# Designing a nanobody against a HicA family toxin

The target is a bacterial type II toxin-antitoxin system HicA family toxin.

Target sequence: MTRLPSPTGEEIIKALSKIGFQPVSQRGSHVKLRHVDGRTTIVPIHKGESIGKGLTAKILRDVDISKEEFLLLLSQ

Starting nanobody, numbered sequentially along the chain: QVQLVESGGRLVQTGGSLRLSCAASGDINSIAIIGWFRQAPGKEREFVAAITWSDGAQYYADSVAGRFTISRDNAKNTVALQMNSLKPEDTAIYYCAALVRRGRHKRKLYWGQGTQVTVSS

Predicted structure:
């Protein structure tokens, strides 16, 4: 029985790329993603580290997608 | 576009079983993943289970793992949720939802209208 994974920064970047967010710059471990419509967010990438719920919620607000859409994006 | 219609919600006793169905129509070949969310009164909608359209990989919330099984019938374009060992806390409106590809970098989430499941003591 497969459980939904806790997302890492890399998994978040991969999920958001499916809806058009692309890396545009990086400062240290923090990657800035941008969509052609002007939306942006910042995702930390630390190998093997999951992103906490607070930062995940901020990222979802930045990119203006629902929690439900995000969970499904992670699963594909 | 994609249309989703849920069925099967009803009143059941604690410990009972129930099978929900979601019929998908329209541009079904563009579905990436389809599944179930639920919302109890006064609570946020929460993930229940999902299945990828192409390879059938299954995902479950911790709260239902081992009790619920998601499956699909590609010939009938339906997704089922078999719910066993039901508890009062499973009482909710259950929504079918599908994430559909709408281009190279575009996805859209479609929702059904919901079906009520009530688990009595």
């Amino acid at each position: 029985m497969t459980r939904l994974p806790s997302p890492t920064g890399e998994e978040i970047i991969k999920a958001l790329s499916k809806i058009g967010f692309q890396p545009v710059s990086q400062r240290g471990s923090h990657v800035k993603l941008r969509h052609v419509d002007g939306r942006t967010t910042i995702v930390p990438i630390h190998k093997g580290e999951s992103i906490g719920k607070g930062l995940t919620a901020k990222i979802l607000r930045d990119v203006d997608i629902s929690k439900e859409e995000f969970l499904l994006l992670l699963s594909q | 576009q994609v249309q989703l219609v849920e069925s099967g919600g009803r009143l059941v006793q604690t410990g009972g079983s129930l099978r929900l169905s979601c019929a998908a129509s329209g541009d079904i070949n563009s579905i990436a993943i389809i599944g179930w969310f639920r919302q109890a009164p006064g609570k946020e909608r929460e993930f229940v289970a999902a299945i990828t359209w192409s390879d059938g990989a299954q995902y479950y919330a911790d709260s239902v793992a081992g009790r619920f099984t998601i499956s699909r019938d590609n010939a009938k374009n339906t997704v089922a949720l078999q719910m066993n060992s039901l508890k009062p806390e499973d009482t909710a409106i259950y929504y079918c939802a599908a994430l559909v590809r709408r281009g190279r970098h575009k996805r859209k989430l479609y929702w059904g209208q919901g079906t009520q499941v009530t688990v009595s003591s």

All structures and binding effects here are predictions drawn from modelled interfaces, not measurements.

## CDR3 and its neighbors

Problem: The starting nanobody is our reference, and its CDR3 residue R107 rests against target I19. What does swapping R to H at position 107 do?

Solution: Predicted binding is unchanged, so the reference stays. Histidine touches target K18 and I19, while two backbone hydrogen bonds disappear elsewhere. Arginine's charge seems dispensable here.

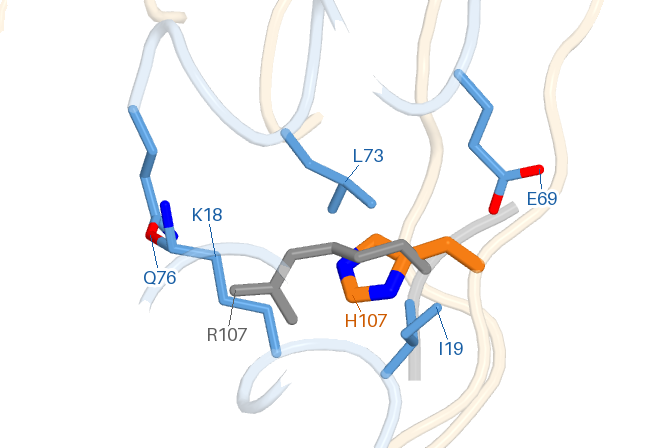
R to H at position 107 near target K18 and I19, with the old side chain gray, the new one orange and target residues blue. In every panel, a dashed line is a polar contact in that particular model; the discussion ignores those that don't recur across predictions.

Problem: Binder Y59 hydrogen-bonds to the backbone of target S75, L99 contacts target E69, L72 and L73, and K106 grazes target K18. What if we combine Y to F at position 59, L to V at 99, K to W at 106 and R to H at 107?

Solution: The variant ranks worse. W106 reaches target H35 and D37, and H107 hydrogen-bonds to target E69, but F59 loses its hydrogen bond and V99 keeps only target L72. The shorter valine may cover too little of the target helix, though four swaps share the result.

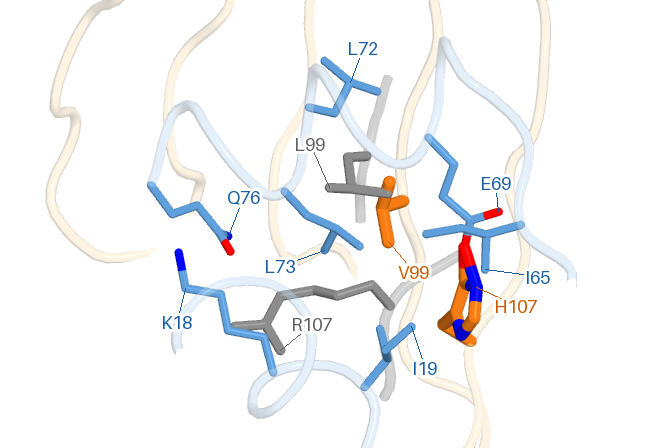
R to H at 107 and L to V at 99, with target I19, E69, L72 and L73.

Problem: In CDR1, A32 brushes target Q76 and I33 lies against target L72 and S75. How do A to S at position 32, I to M at 33, Y to F at 59 and K to Y at 106 fare together?

Solution: The set is predicted to be neutral. S32 and M33 reach target Q76, and Y106 meets target H35 and D37. Lost hydrogen bonds at binder positions 45 and 59 may offset these gains.

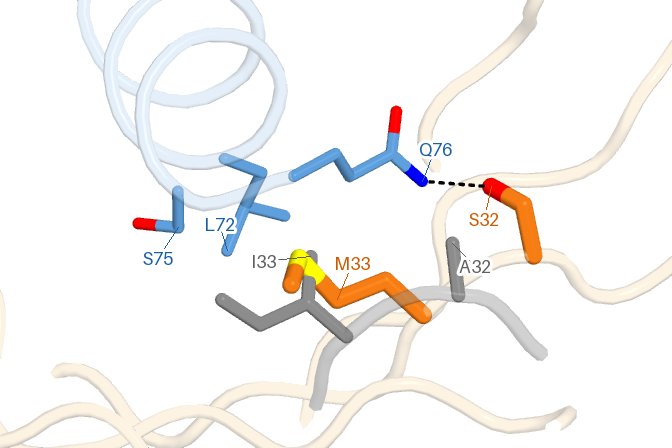
I to M at 33 and A to S at 32, with target L72, S75 and Q76.

## Around the target's last helix

Problem: Binder I33, Y59 and L99 together cover target L72, L73 and S75, while R107 meets target I19. What follows from I to V at position 33, Y to L at 59, L to A at 99 and R to L at 107?

Solution: Predicted binding is sharply reduced, and the nanobody cannot be placed reliably. All four side chains shrink, plausibly removing too much contact surface at once.

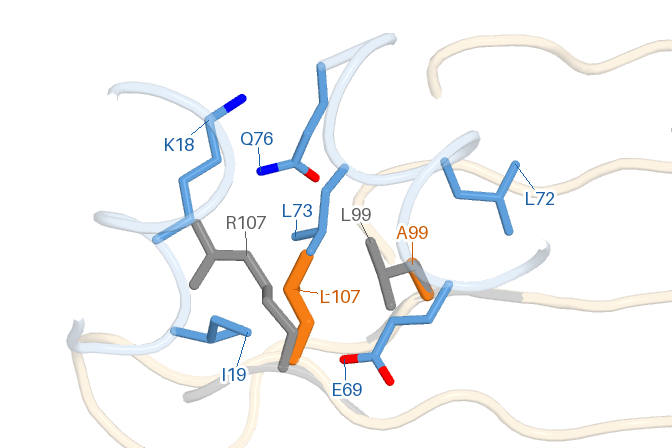
R to L at 107 and L to A at 99, overlaid on the reference pose near target I19, L72 and L73.

Problem: Binder Y59 sits at target S75, and L99 at target E69, L72 and L73. What about just Y to F at position 59 and L to I at 99?

Solution: The calculation disfavors the pair, and the pose is too uncertain to read. Isoleucine matches leucine in size but branches nearer the backbone, which may fit this spot poorly.

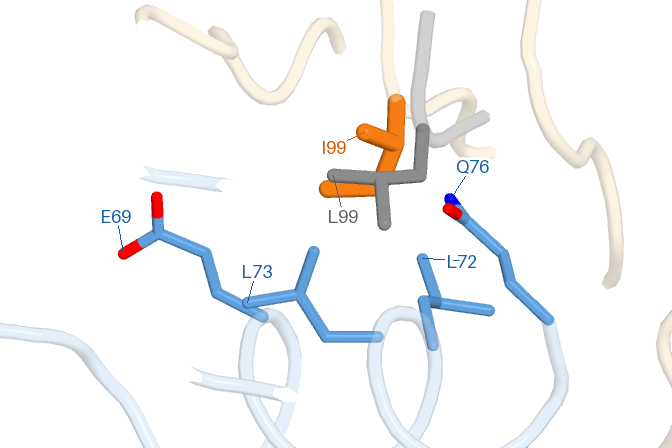
L to I at 99, with target E69, L72 and L73.

Problem: In CDR2, T52 only skims target S75. Does T to Q at position 52 make a difference?

Solution: The ranking holds level. Glutamine extends toward target Q76, but its contacts remain faint, probably too faint to matter.

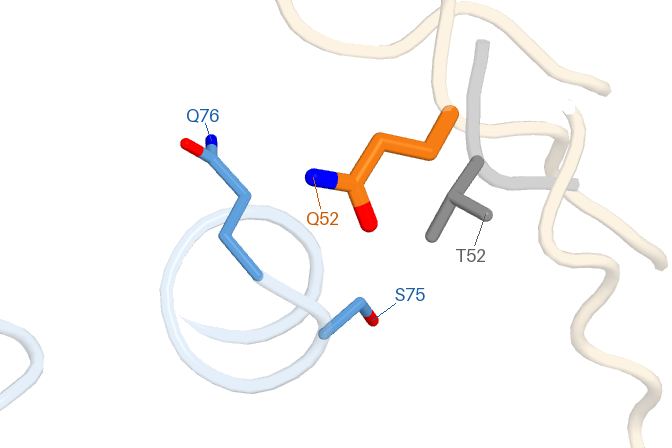
T to Q at 52, with target S75 and Q76.

Problem: Binder I33 contacts target L72 and S75, R104 grazes target K18, R107 meets target I19, and L109 lies along target E68 and E69. What comes of I to Q at position 33, R to W at 104, R to Y at 107 and L to I at 109?

Solution: The modelled interface deteriorates, with no dependable pose. A polar glutamine beside target L72 is one possible cost, but the swaps cannot be separated.

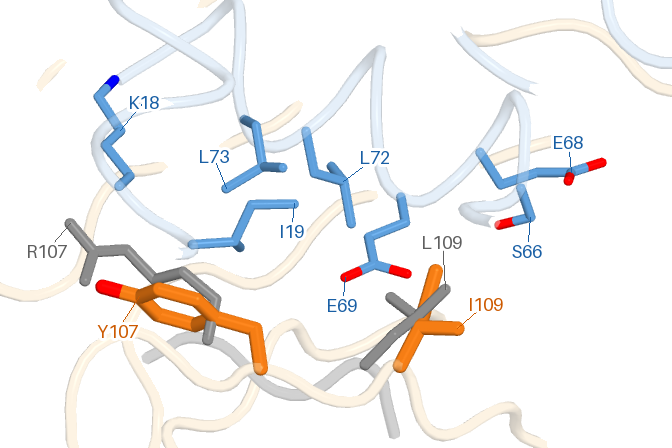
R to Y at 107 and L to I at 109, with target I19, E68 and E69.

Problem: Binder I33 and L99 share target L72, Y59 holds target S75, and R104 is near target K18. What happens with I to L at position 33, Y to F at 59, L to E at 99 and R to K at 104?

Solution: This combination is predicted to be deleterious, and its placement is unclear. Glutamate at 99 would put a negative charge beside two target leucines and the acidic E69, a plausible mismatch.

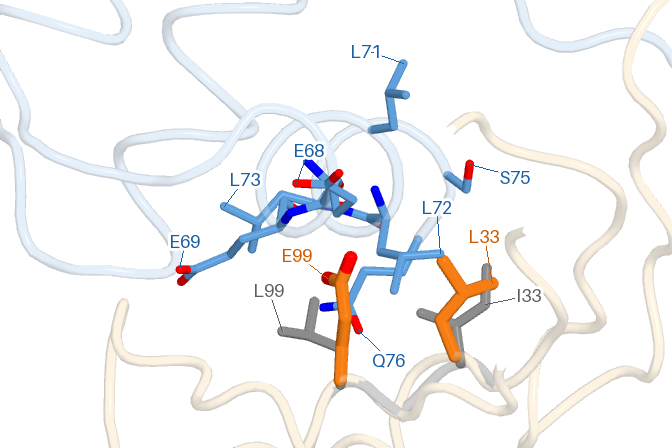
L to E at 99 and I to L at 33, overlaid on the reference pose near target E69, L72 and L73.

Problem: Binder Y59 both touches and hydrogen-bonds to target S75. What does Y to F at position 59 do alone?

Solution: Predicted binding stays about the same. The ring still meets target S75, so the hydroxyl appears optional. That points to isoleucine at 99 as the likelier liability in the earlier two-swap variant.

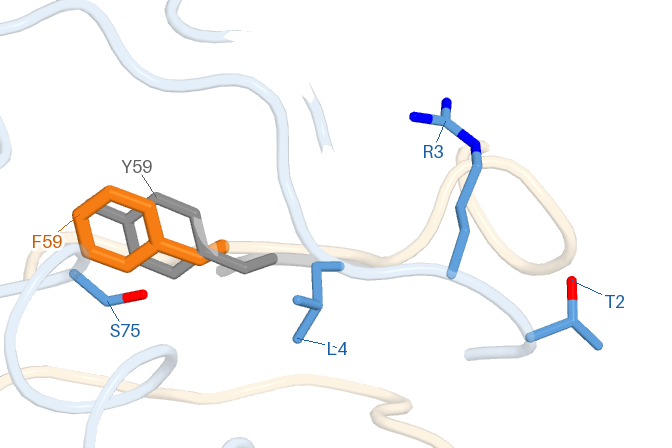
Y to F at 59, with target T2, L4 and S75.

Problem: Binder I33 leans on target L72 and S75. How does I to V at position 33 fare by itself?

Solution: Predicted binding is improved, and this variant becomes the reference. Valine keeps target L72, and binder T52 gains a hydrogen bond to the backbone of target S75. Removing one carbon may let CDR2 settle closer. This swap also belonged to a heavily disfavored set, so a group's result says little about each member.

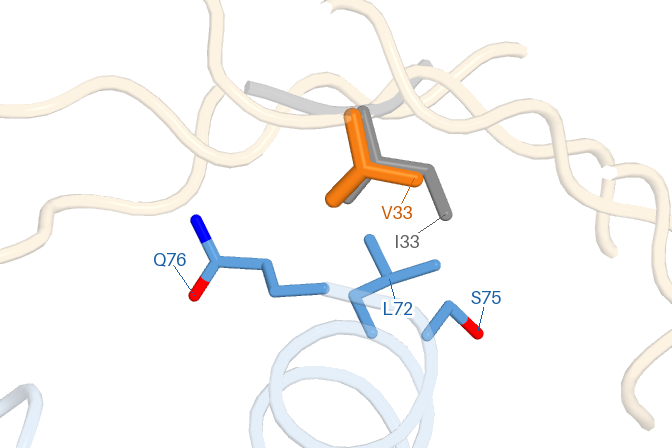
I to V at 33, with target L72, S75 and Q76.

## CDR2 and CDR3 on either side of the helix

Problem: Binder T52 now contacts target S75 and Q76, Y59 target T2 and S75, R107 target K18 and I19, and L109 target E68 and E69. What about T to N at position 52, Y to D at 59, R to V at 107 and L to E at 109?

Solution: The variant ranks far worse. The pose shifts, and hydrogen bonds from binder positions 52 and 107 vanish. D59 and E109 form new ones to target S75 and S66, but E109 sits close to target E69. Repulsion between those like charges probably contributes, as may losing the ring at 59.

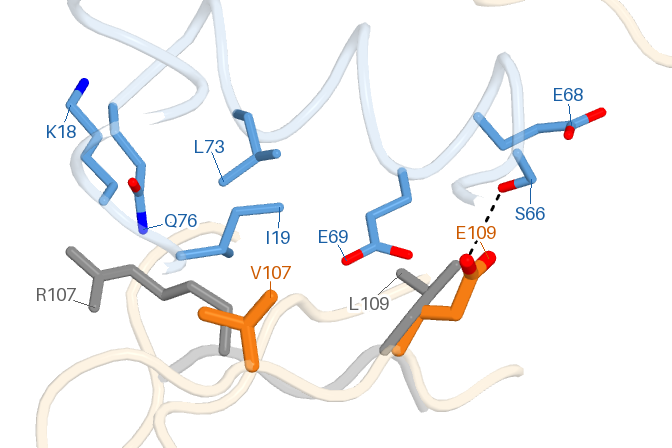
L to E at 109 and R to V at 107, with target I19, S66, E68 and E69.

Problem: Binder T52, H105 and R107 hydrogen-bond to the backbones of target S75, S17 and K18, respectively, while Q58 brushes target T2. What results from T to Q at position 52, Q to T at 58, H to Y at 105 and R to Y at 107?

Solution: The modelled interface improves, and all four swaps enter the reference. Those three hydrogen bonds go, but Y105 covers target I19 and G20. Y107 spans target K18, I19, L73 and Q76, hydrogen-bonding to the last. Q52 stays against target Q76, and T58 grazes target M1. Broad aromatic contact between two target helices may explain the gain, though no swap is isolated.

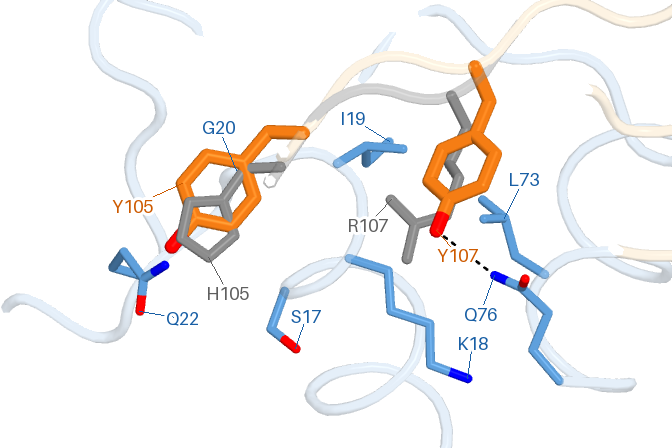
R to Y at 107 and H to Y at 105, with target K18, I19, G20, L73 and Q76.

Problem: In CDR2, G56 and A57 make no lasting contact with the target. Do G to L at position 56 and A to I at 57 matter?

Solution: The calculation favors the pair, which is carried forward into the reference. Neither new side chain holds a contact, and binder F47 loses one with target L71. The contacts do not explain this result.

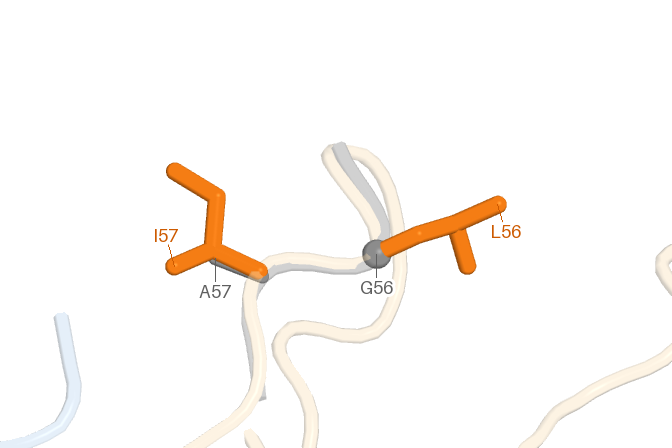
G to L at 56 and A to I at 57, with no target residue near enough to draw.

## The CDR3 side chains

Problem: Binder Y107 touches target K18, I19, L73 and Q76. What is the effect of Y to L at position 107?

Solution: Predicted binding is reduced. Leucine retains only target I19, suggesting that hydrophobicity is not enough and that tyrosine's reach across both helices counts.

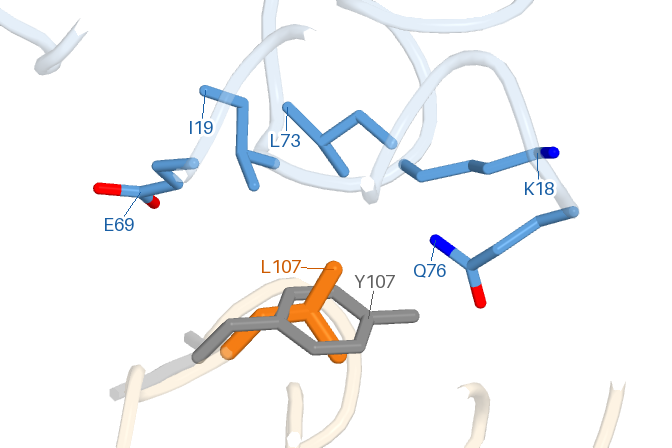
Y to L at 107, with target K18, I19, L73 and Q76.

Problem: Binder L109 lies along target E68 and E69. How does L to I at position 109 compare?

Solution: The swap is predicted to be neutral and is not kept. Isoleucine holds target E68 and trades E69 for L72, apparently an even exchange.

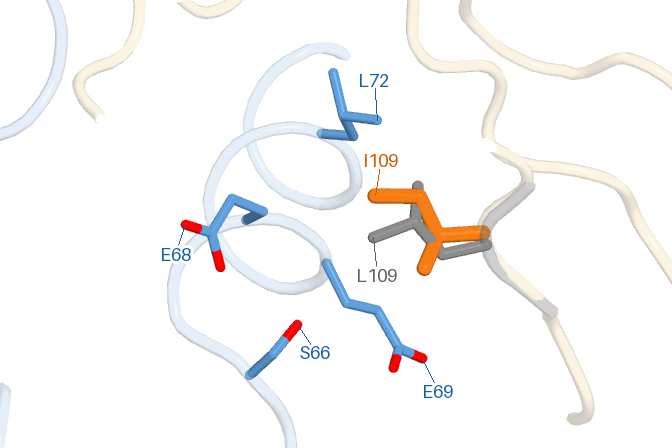
L to I at 109, with target E68, E69 and L72.

Problem: Binder L99 now rests on target L72 and L73. What does L to H at position 99 do?

Solution: The variant ranks about level, so leucine stays. Histidine keeps both contacts and hydrogen-bonds to target E69 and Q76, while binder Y107 loses target L73. A polar residue seems acceptable here if it still covers both leucines.

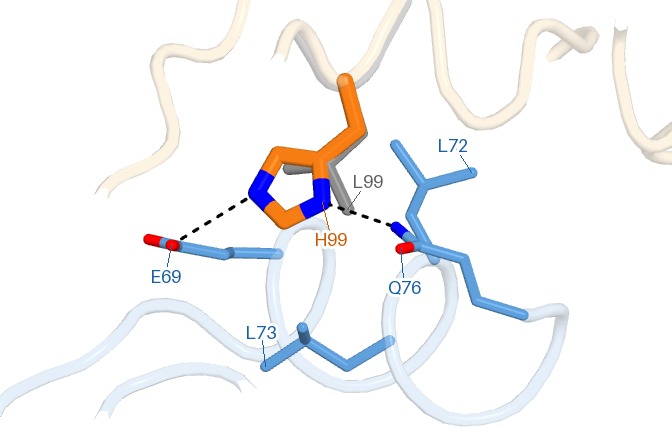
L to H at 99, with target E69, L72, L73 and Q76.

Problem: Binder R104 grazes target K18, and Y105 covers target I19 and G20. What follows from R to N at position 104 and Y to P at 105?

Solution: The pair is strongly disfavored by the calculation. N104 has no stable contact, P105 keeps only target G20, and binder Y60 loses its backbone hydrogen bond to target T2. Proline may both remove useful surface and distort the loop, though neither swap is tested alone.

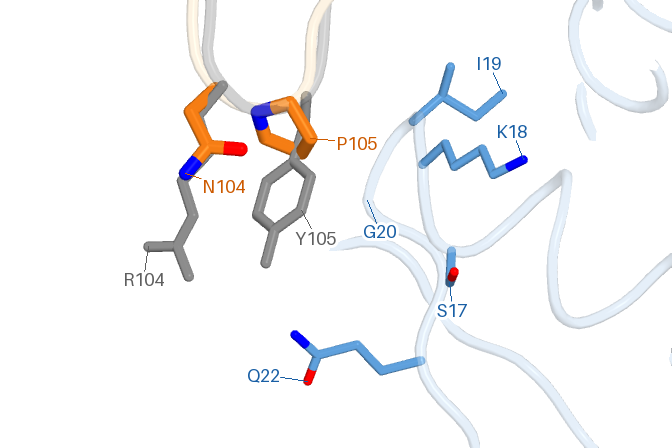
Y to P at 105 and R to N at 104, with target K18, I19 and G20.

## The whole interface

The best design carries V33, Q52, L56, I57, T58, Y105 and Y107. It ranks far better than the start, and its predicted interface is moderately confident.

Final sequence: QVQLVESGGRLVQTGGSLRLSCAASGDINSIAVIGWFRQAPGKEREFVAAIQWSDLITYYADSVAGRFTISRDNAKNTVALQMNSLKPEDTAIYYCAALVRRGRYKYKLYWGQGTQVTVSS

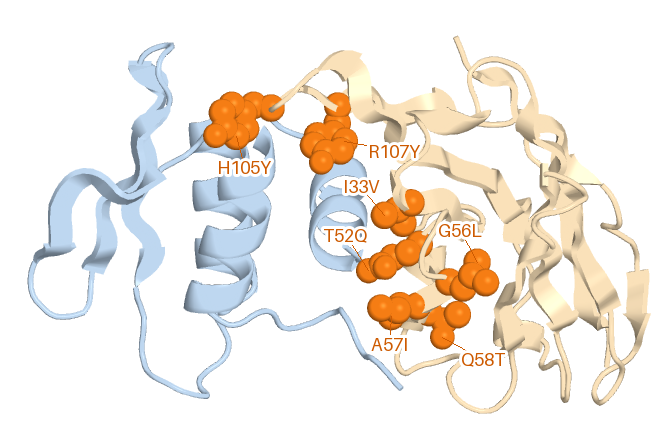
The final complex, with the target pale blue, the binder pale orange and the changed side chains as orange spheres.

The predictions favor a binder that covers the target's last helix. Target L72 and L73 suit a compact valine at binder position 33 and leucine or histidine at 99. Tyrosine at 107 bridges target I19 and L73, with Y105 alongside on target I19 and G20. An aromatic ring at 59 meets target S75, whose backbone also hydrogen-bonds to binder Q52 in the final model. Leucine or isoleucine suits 109, and the bulky pair at 56 and 57 is favored for unclear reasons.

The framework, never varied, supplies the modelled salt bridges: binder E44, R45 and D62 pair with target K67, E68 and R3. Binder F37 and W111 also lie against target E68.

The calculation disfavors leucine in place of Y107. On evidence from combined swaps only, it also argues against acidic residues at 99 or 109 near target E69, smaller or beta-branched residues at 99, proline at 105, and shrinking several contact residues at once.